Q: Which surface of the target does this binder cover? The target is a transcriptional regulator of the ArsR family from Pantoea, a family of DNA-binding proteins, and the binder is a nanobody, a single antibody domain that binds mainly through three loops, CDR1 to CDR3. Both chains are numbered sequentially from their first residue.
Target sequence: MTTFANNSRLLAQCLRILGHPDRLHIAFTLSQHPATVAELEATTRIAQPYLSQHLASLRKAQLLVATRTARSVTYRLSSGLPENLISALLLADQ
Starting binder: QVQLVETGGGLVQPGGSLRLSCTASGFTSNYYIRTWYRQAPGKQRELVAVIFDGSGNTNYTDSVRGRFTISRDNTKNMVYLQMNSLKPEDTAVYYCNVYRSESWGQGTQVTVSS

Folding the sequences together gives this model.
């Protein structure tokens, strides 16, 4: 369902949220594979409480999804627009 | 831990087609980005195509857009690169990857020459 295909305001908000070095690092890491908070802390070296604050901002902007499994929460990059943005950045940076 | 095997390369004339295949093992998630890179002699390895394993969403570098198609078969854990309208500048060793990590296969040579 393409609910906001013509809404530049939503796209601009997503770009604004990604316009932070730590949040961009998290999004790139999650584009490679899903990860828990502990794995993200180890990979990005972003310390608490800042890591959790960034994850909340990214989740609110619908750039990532959290899935609870047994004793942990696993994050992954949302399909659609977030994947398109990340892949475009990867291709442009070369 | 990740093992990558590329096949399908060869010698073709300009305008020809090739289909590359990638077998990847040693990872545990269906949400990985699967990629094809290429490296021409004397040049740095460049990202050519991406596919998001979970969604199937794709993207390409501009020089191959419209000519190359990345695809996957999750039941066989295979990733493919269909290369059409090949040009001499596509000559390179092609590599697939899962993590853009130091885990690389041997690659498969594609040579486009008359």
């Amino acid at each position: 369902m393409t609910t906001f295909a013509n809404n530049s305001r939503l796209l601009a908000q997503c770009l604004r949220i990604l316009g932070h070095p730590d949040r961009l690092h998290i999004a790139f890491t999650l584009s490679q594979h899903p990860a828990t908070v502990a794995e993200l802390e180890a990979t990005t070296r972003i310390a608490q409480p800042y890591l959790s604050q960034h994850l909340a901002s990214l989740r609110k902007a619908q750039l990532l999804v959290a899935t609870r499994t047994a004793r942990s929460v696993t994050y992954r990059l949302s399909s659609g627009l977030p994947e398109n943005l990340i892949s475009a950045l990867l291709l442009a940076d070369q | 831990q990740v093992q990558l095997v590329e096949t399908g390369g060869g010698l073709v004339q300009p305008g020809g087609s090739l289909r590359l295949s990638c077998t990847a093992s040693g990872f545990t998630s269906n949400y990985y980005i699967r990629t094809w890179y290429r490296q021409a002699p004397g040049k740095q390895r460049e990202l050519v195509a991406v596919i998001f394993d979970g969604s199937g969403n794709t993207n390409y570098t501009d020089s191959v857009r419209g000519r190359f198609t990345i695809s996957r078969d999750n039941t066989k854990n295979m990733v493919y690169l269909q290369m059409n309208s090949l040009k001499p500048e596509d000559t390179a060793v092609y590599y697939c990857n899962v993590y853009r990590s130091e885990s690389w296969g041997q690659g498969t040579q594609v040579t486009v020459s008359s």

A: It covers two neighbouring patches. One runs from target Ser31 and Gln32 through His33 and Pro34, with target Arg76 and Leu77 beside it. The other is a helix carrying target Glu83, Ser87, Leu90 and Leu91. In the starting model, binder CDR1 residues Tyr31, Tyr32 and Ile33 and CDR3 residue Tyr99 lie on the first patch. CDR2 residues Phe52, Ser55, Asn57 and Asn59 work mostly along the helix, where framework residue Leu47 also packs on Leu90 and Leu91. All of this, structures and outcomes alike, is computed from a model's view of the interface; nothing here is measured.

Q: Imagine a variant that differs from the incumbent only by Tyr32Ser/Asn59Gln/Arg100Tyr, one mutation in each CDR. How would its affinity compare?

A: Much lower predicted affinity, so the incumbent stays. Tyr32 packs on target His33, Asn59 hydrogen-bonds to target Ser87 and packs on Leu91, and Arg100 makes only slight contact with the target. The variant has no reliable modelled pose, so its new contacts can't be read. Losing an aromatic ring at 32 may hurt, but the three mutations can't be separated.

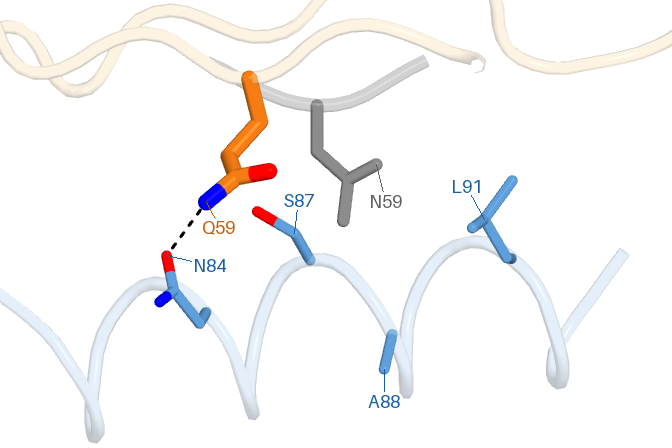
Close-up of Asn59Gln, with the old side chain in gray, the new one in orange and target residues Asn84, Ser87, Ala88 and Leu91 in blue. Throughout, dashed lines are the polar contacts of just the one model drawn; the description keeps to bonds found in a majority of the models.

Q: Is Tyr31Arg, in CDR1, a gain-of-affinity substitution?

A: No, predicted affinity is about unchanged, and Tyr31 stays. Tyr31 packs on target Pro34 and Arg76. Arg31 still packs on Pro34 and its side chain hydrogen-bonds to the backbone of target Leu77, but it brings a positive charge close to Arg76. The new bond and the like charges plausibly offset each other.

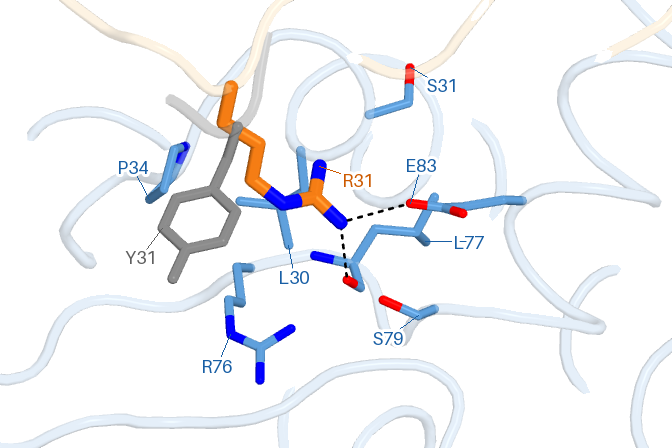
Close-up of Tyr31Arg near target residues Pro34, Arg76 and Leu77.

Q: Quick question: does Tyr32His/Ser55Tyr/Tyr99Gln, again one mutation per CDR, make the binder bind better?

A: No, it is predicted to bind far worse, and none of the three is kept. In the incumbent, Tyr32 and Tyr99 both pack on target His33, while Ser55 hydrogen-bonds to target Glu83. The model gives no trustworthy pose for the variant. Bulky Tyr55 may not fit where a small serine sits, though nothing here isolates it from the other two.

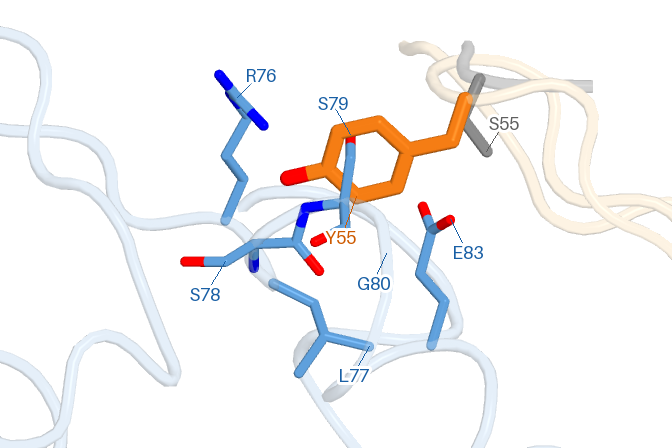
Close-up of Ser55Tyr, the variant laid onto the earlier design's pose, with target residues Arg76, Ser79 and Glu83.

Q: I'm working through a panel of designs: does Ser29Gln, at the edge of CDR1, make the binder stick better?

A: No, predicted binding stays roughly where it was, and Ser29 remains. The serine only grazes target Pro34, and the longer glutamine only grazes target His33. With so little contact on either side of the change, a neutral result is unsurprising.

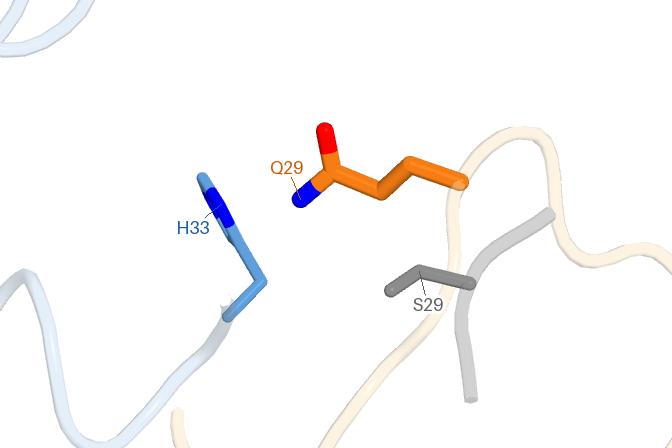
Close-up of Ser29Gln, the old binder laid onto the new pose, with target residue His33.

Q: What is the expected binding outcome of Asn59Ile, at the end of CDR2?

A: Strongly diminished binding, by prediction, so Asn59 stays. Asn59 hydrogen-bonds to target Ser87 and packs on Ser87 and Leu91. Isoleucine is similar in size but its side chain is purely hydrocarbon, so it cannot make that hydrogen bond. That is the likely cost, although the variant's own pose is too uncertain to confirm it.

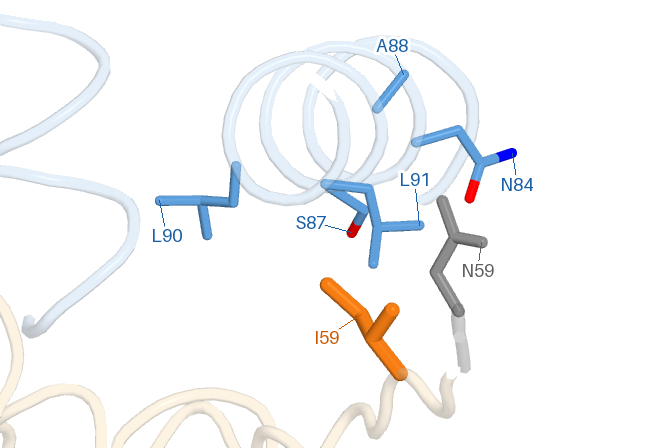
Close-up of Asn59Ile beside target residues Ser87 and Leu91.

Q: Now a variant with only Asn59Gln, which keeps the amide but adds a carbon to the chain. How would its affinity compare with the incumbent's?

A: Lower predicted affinity, plainly though not drastically, and Asn59 stays again. Glutamine can still hydrogen-bond, so polarity alone doesn't seem to be enough next to target Ser87 and Leu91; the extra length may be what fits poorly. The modelled pose is again unreliable. This variant also suggests that Asn59Gln is harmful by itself, without settling what Tyr32Ser or Arg100Tyr added in the earlier triple.

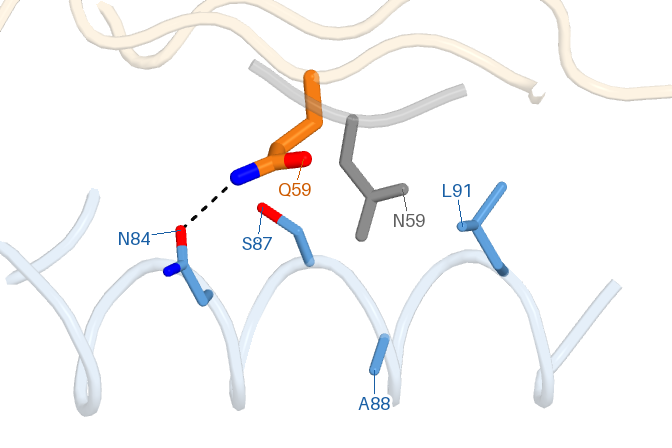
Close-up of Asn59Gln alone, with target residues Asn84, Ser87 and Leu91.

Q: Is Ile33Leu, in CDR1, a gain-of-affinity substitution?

A: Yes, predicted affinity improves by a large margin, and the variant with Leu33 becomes the incumbent. Ile33 packs on target Ser31. Leu33 packs on target Gln32 instead, and its backbone hydrogen-bonds with the backbone of Gln32. The two side chains are equally greasy and equal in size, so the gain probably comes from leucine's different branching.

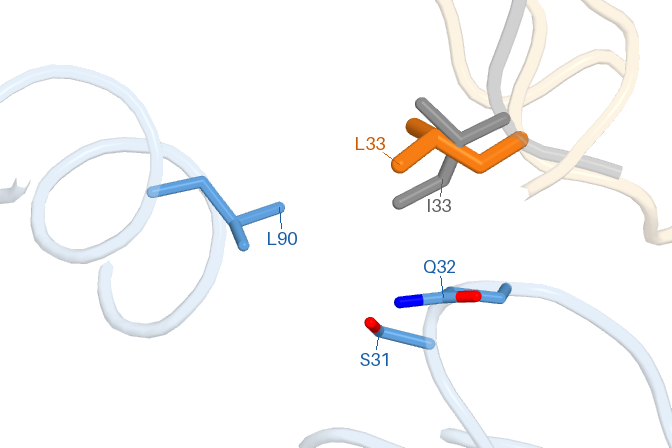
Close-up of Ile33Leu against target residues Ser31, Gln32 and Leu90.

Q: Quick question: with Leu33 in place, does Tyr32Asn, next to it in CDR1, make the binder bind better?

A: No, binding is predicted to stay about the same, and Tyr32 is kept. Tyr32 packs on target His33. Asn32 gives that up but gains a backbone-to-backbone hydrogen bond with target Gln32, while neighbouring Tyr31 loses its packing on target Pro34 and Arg76. The contacts alone don't show why these changes balance out.

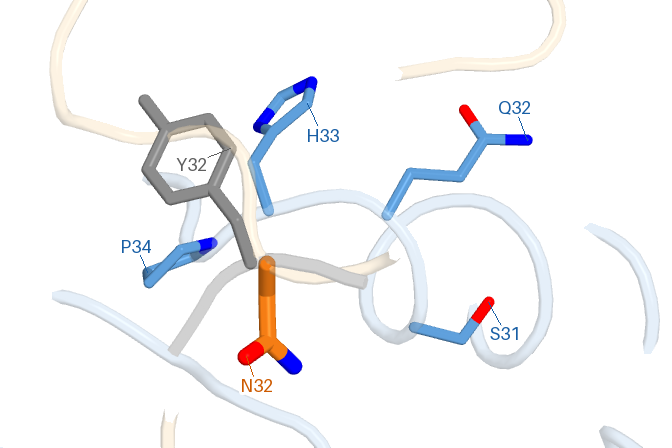
Close-up of Tyr32Asn near target residues Gln32, His33 and Pro34.

Q: Next in the panel is Leu33Asp/Ser55Lys/Asn59Ser, one mutation in CDR1 and two in CDR2. Does it make the binder stick better?

A: No, it makes predicted binding much worse, and the incumbent is unchanged. Leu33 packs on target Gln32, Ser55 hydrogen-bonds to target Glu83, and Asn59 bonds to Ser87 and packs on Leu91. The variant has no dependable pose. Putting a charge where greasy Leu33 packs is a likely problem, but the blame can't be divided among the three.

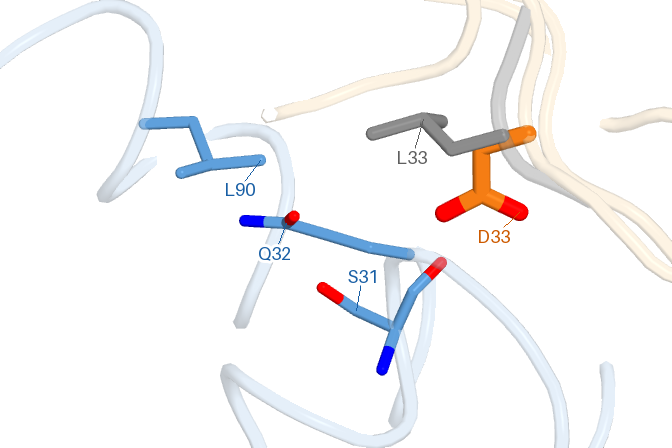
Close-up of Leu33Asp, the variant laid onto the earlier design's pose, with target residues Ser31, Gln32 and Leu90.

Q: What is the expected binding outcome of Ser55Ile, in CDR2?

A: Strongly diminished binding, by prediction, so Ser55 stays. Ser55 hydrogen-bonds to target Glu83, whereas Ile55 settles against nothing on the target. A hydrocarbon side chain cannot replace that bond, which probably explains much of the loss. Tyr31 also loses its packing on target Pro34 and Arg76, and a new backbone bond between Tyr32 and target Gln32 does not make up for it.

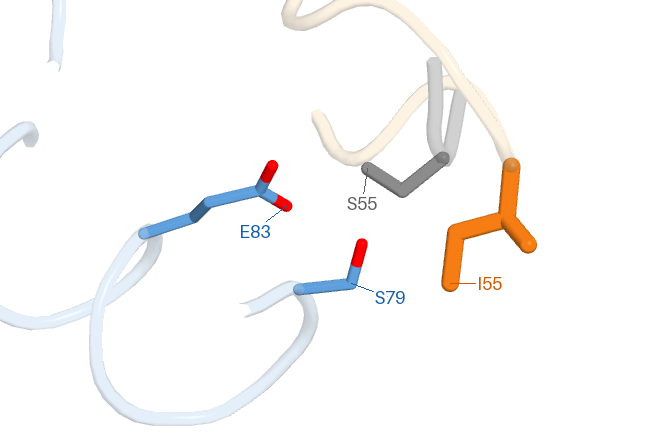
Close-up of Ser55Ile beside target residues Ser79 and Glu83.

Q: Imagine the incumbent with Asn30Asp/Leu33Ala in CDR1 and Phe52Met in CDR2. How would its affinity compare?

A: Much lower predicted affinity, and all three original residues stay. Asn30 has no steady contact with the target, Leu33 packs on target Gln32, and Phe52 packs on target Ser31, Glu83 and Ser87. The variant's pose can't be trusted. Shrinking Leu33 and removing the ring of Phe52 both plausibly cost packing, but their shares are unknown.

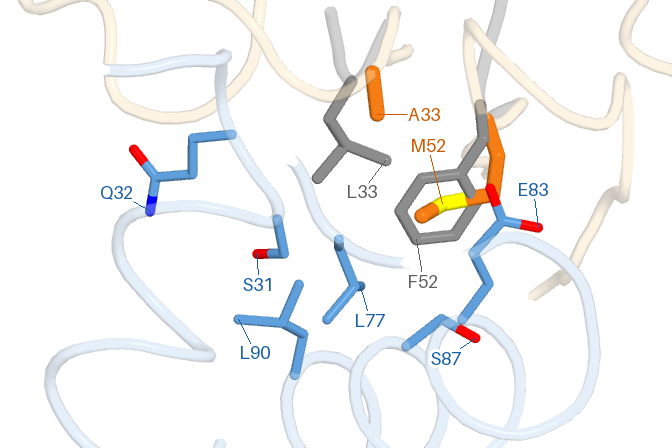
Close-up of Phe52Met and Leu33Ala, the variant laid onto the earlier design's pose, with target residues Ser31, Gln32, Glu83 and Ser87.

Q: Is Tyr31Val/Tyr32Pro/Ser55Thr, two mutations in CDR1 and one in CDR2, a gain-of-affinity combination?

A: No, predicted affinity falls heavily, and nothing is carried forward. Tyr31 packs on target Pro34 and Arg76, Tyr32 on target His33, and Ser55 hydrogen-bonds to target Glu83. No clear pose emerges for the variant. It loses two aromatic rings and gains a proline, which stiffens the backbone; either could matter, and the trio doesn't say which.

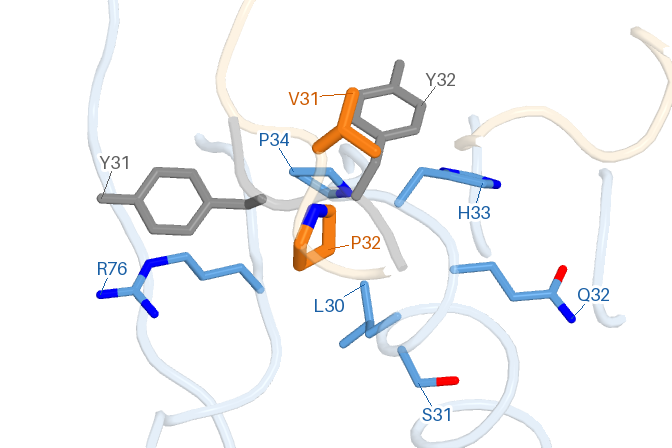
Close-up of Tyr32Pro and Tyr31Val, with target residues His33, Pro34 and Arg76.

Q: Quick question: does Leu33Val, one carbon shorter in CDR1, make the binder bind better?

A: No, it is predicted to bind far worse, so Leu33 stays. Val33 keeps the backbone-to-backbone hydrogen bond with target Gln32, but its side chain packs on target Ser31 rather than on Gln32. That bond therefore seems not to be enough by itself; the side chain's size and shape appear to matter too.

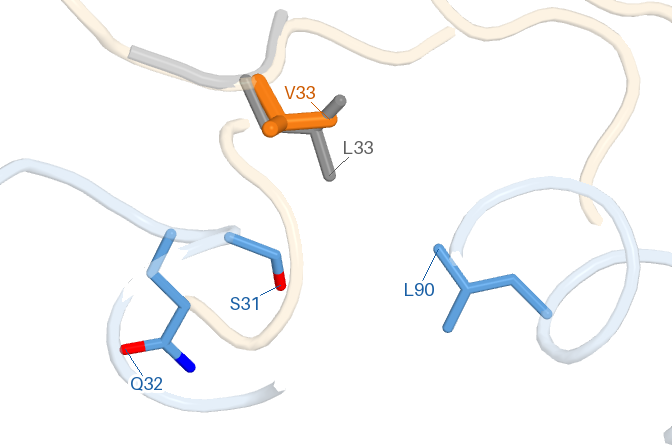
Close-up of Leu33Val against target residues Ser31, Gln32 and Leu90.

Q: Also in the panel: does Tyr32Pro/Leu33Gly/Ser55Thr, across CDR1 and CDR2, make the binder stick better?

A: No, predicted binding gets much worse, and the incumbent holds. Tyr32 packs on target His33, Leu33 on target Gln32, and Ser55 bonds to target Glu83. Glycine has no side chain with which to replace leucine's packing, a probable loss. The pose is unreliable, though, and the three effects remain tangled.

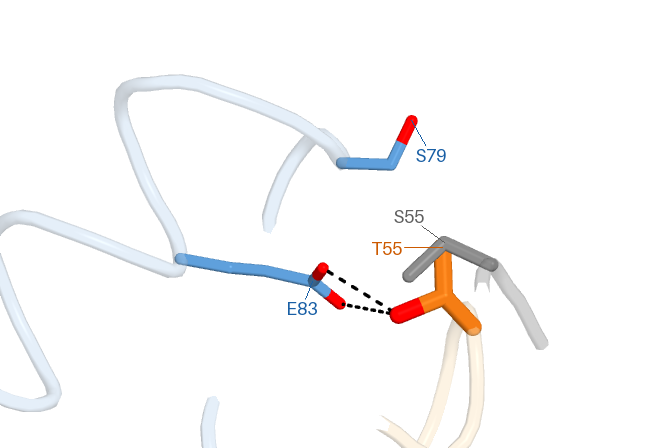
Close-up of Ser55Thr near target residues Ser79 and Glu83.

Q: What is the expected binding outcome of Asn57Thr, in CDR2?

A: Probably unchanged binding, and Asn57 is kept. Asn57 hydrogen-bonds to target Glu83 and Asn84. Thr57 keeps the bond to Glu83 and packs on it, but drops Asn84. Both side chains are small and polar, which may be all this position asks for.

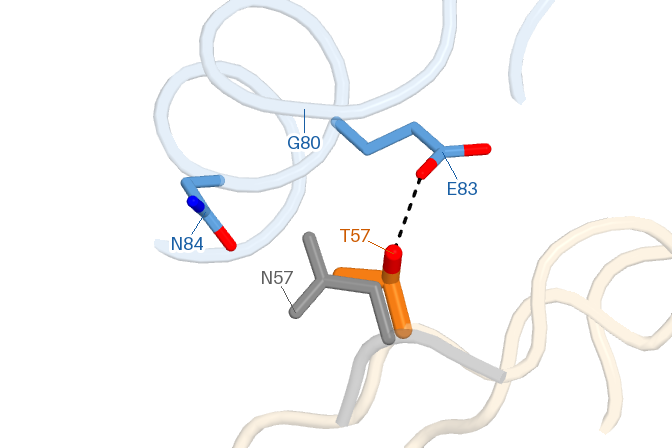
Close-up of Asn57Thr with target residues Gly80, Glu83 and Asn84.

Q: Take the incumbent and change only Leu33Phe, a larger, aromatic side chain in CDR1. How would its affinity compare?

A: Much lower predicted affinity, so Leu33 stays. Phe33 actually packs on more of the target, touching Ser31, Gln32 and Leu90, yet the backbone bond with Gln32 is gone and Tyr31 no longer packs on target Arg76. The ring may simply be too large for this spot. More contact is not automatically better.

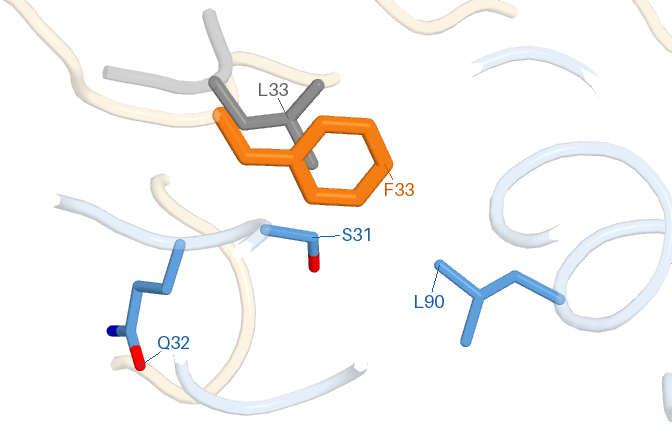
Close-up of Leu33Phe against target residues Ser31, Gln32 and Leu90.

Q: Is Ser55Arg, in CDR2, a gain-of-affinity substitution? It places a positive charge near target Glu83.

A: No, predicted affinity drops sharply, and Ser55 stays. Despite the opposite charges, Arg55 finds no steady contact with the target, and serine's hydrogen bond to Glu83 is lost. Tyr31 also stops packing on target Arg76, and Tyr99 on target Gln32. Arginine's bulk is a likely cause.

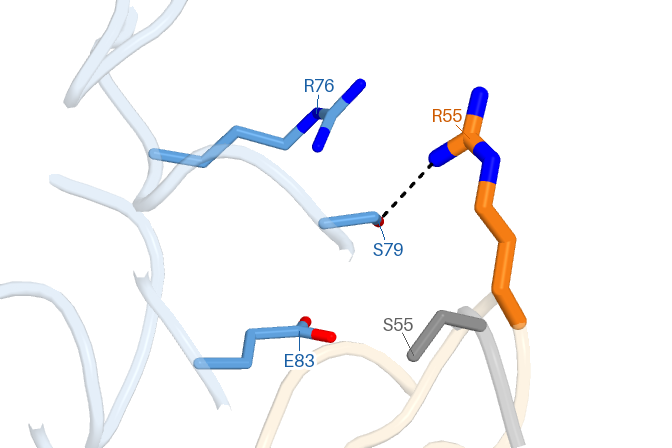
Close-up of Ser55Arg with target residues Arg76, Ser79 and Glu83.

Q: Quick question: does Tyr99Lys, in CDR3, make the binder bind better?

A: Yes, predicted binding goes up, a plain gain, and the variant with Leu33 and Lys99 becomes the incumbent. Tyr99 packs on target Gln32, while Lys99 only brushes target His33. The contacts don't explain the improvement; if anything, they look thinner.

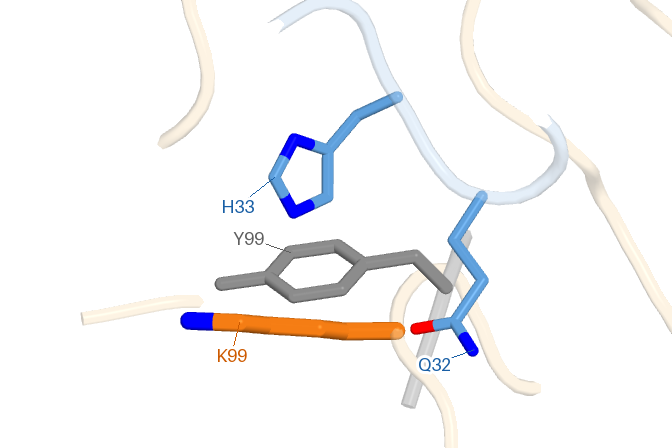
Close-up of Tyr99Lys with target residues Gln32 and His33.

Q: The next panel entry is Tyr31Asp in CDR1 with Gly54Arg/Thr58Ala in CDR2. Does it make the binder stick better?

A: Yes, it plainly improves predicted binding, and all three mutations are carried forward. Tyr31 packs on target Pro34 and Arg76; Asp31 keeps only Pro34. Gly54 and Thr58 have no steady target contact, and neither does Ala58, but Arg54 packs on target Arg76 in spite of the like charge. Tyr32 now also packs on Pro34, and Phe52 on Leu77. The added packing may help, but no single mutation can take the credit.

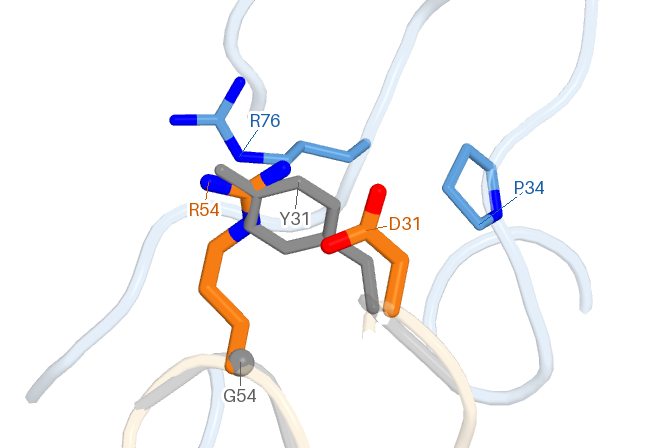
Close-up of Tyr31Asp and Gly54Arg around target residues Pro34 and Arg76.

Q: Which design ends up best overall?

A: The last one, which carries Tyr31Asp, Ile33Leu, Gly54Arg, Thr58Ala and Tyr99Lys. It is predicted to bind far better than the starting design, with a confidently modelled interface.
Final binder: QVQLVETGGGLVQPGGSLRLSCTASGFTSNDYLRTWYRQAPGKQRELVAVIFDRSGNANYTDSVRGRFTISRDNTKNMVYLQMNSLKPEDTAVYYCNVKRSESWGQGTQVTVSS

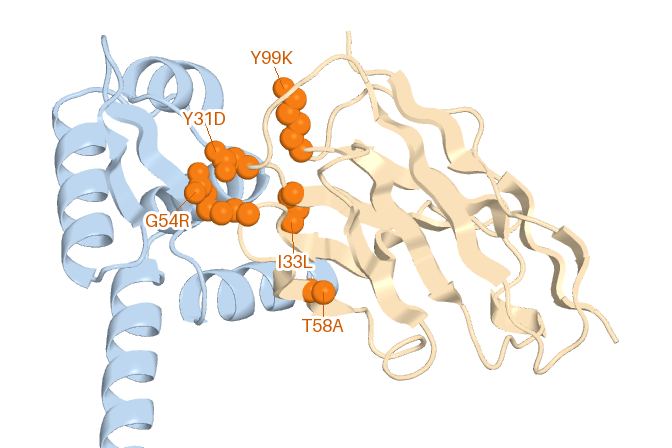
The whole final complex, with the target in pale blue, the binder in pale orange and the side chains that differ from the start as orange spheres.

Q: So what does this target want from a binder?

A: The predictions favor a leucine at binder position 33, packed on target Gln32. Isoleucine, valine and phenylalanine are all predicted to be much weaker there, so shape seems to count as well as greasiness. Along the target's helix the predictions favor small polar side chains: Ser55 facing Glu83, where isoleucine and arginine each do badly, and Asn59 facing Ser87 and Leu91, where isoleucine and even glutamine lose out. Position 57 accepts asparagine or threonine.

Around target His33, Pro34 and Arg76 there is more freedom. Tyr32 can become asparagine, and Tyr31 arginine, at little predicted cost. Lysine is favored over tyrosine at 99, for reasons the contacts don't show. Asp31, Arg54 and Ala58 are favored only as a set.

Phe52 and Leu47 pack against the target in the final model, but Phe52 is changed only alongside other mutations and Leu47 never is, so their importance is inferred. What to avoid is clearer: bulk or lost polarity at 55, any of the tested replacements for Asn59, and the assumption that more contact, or an opposite charge nearby, must bring a better predicted affinity.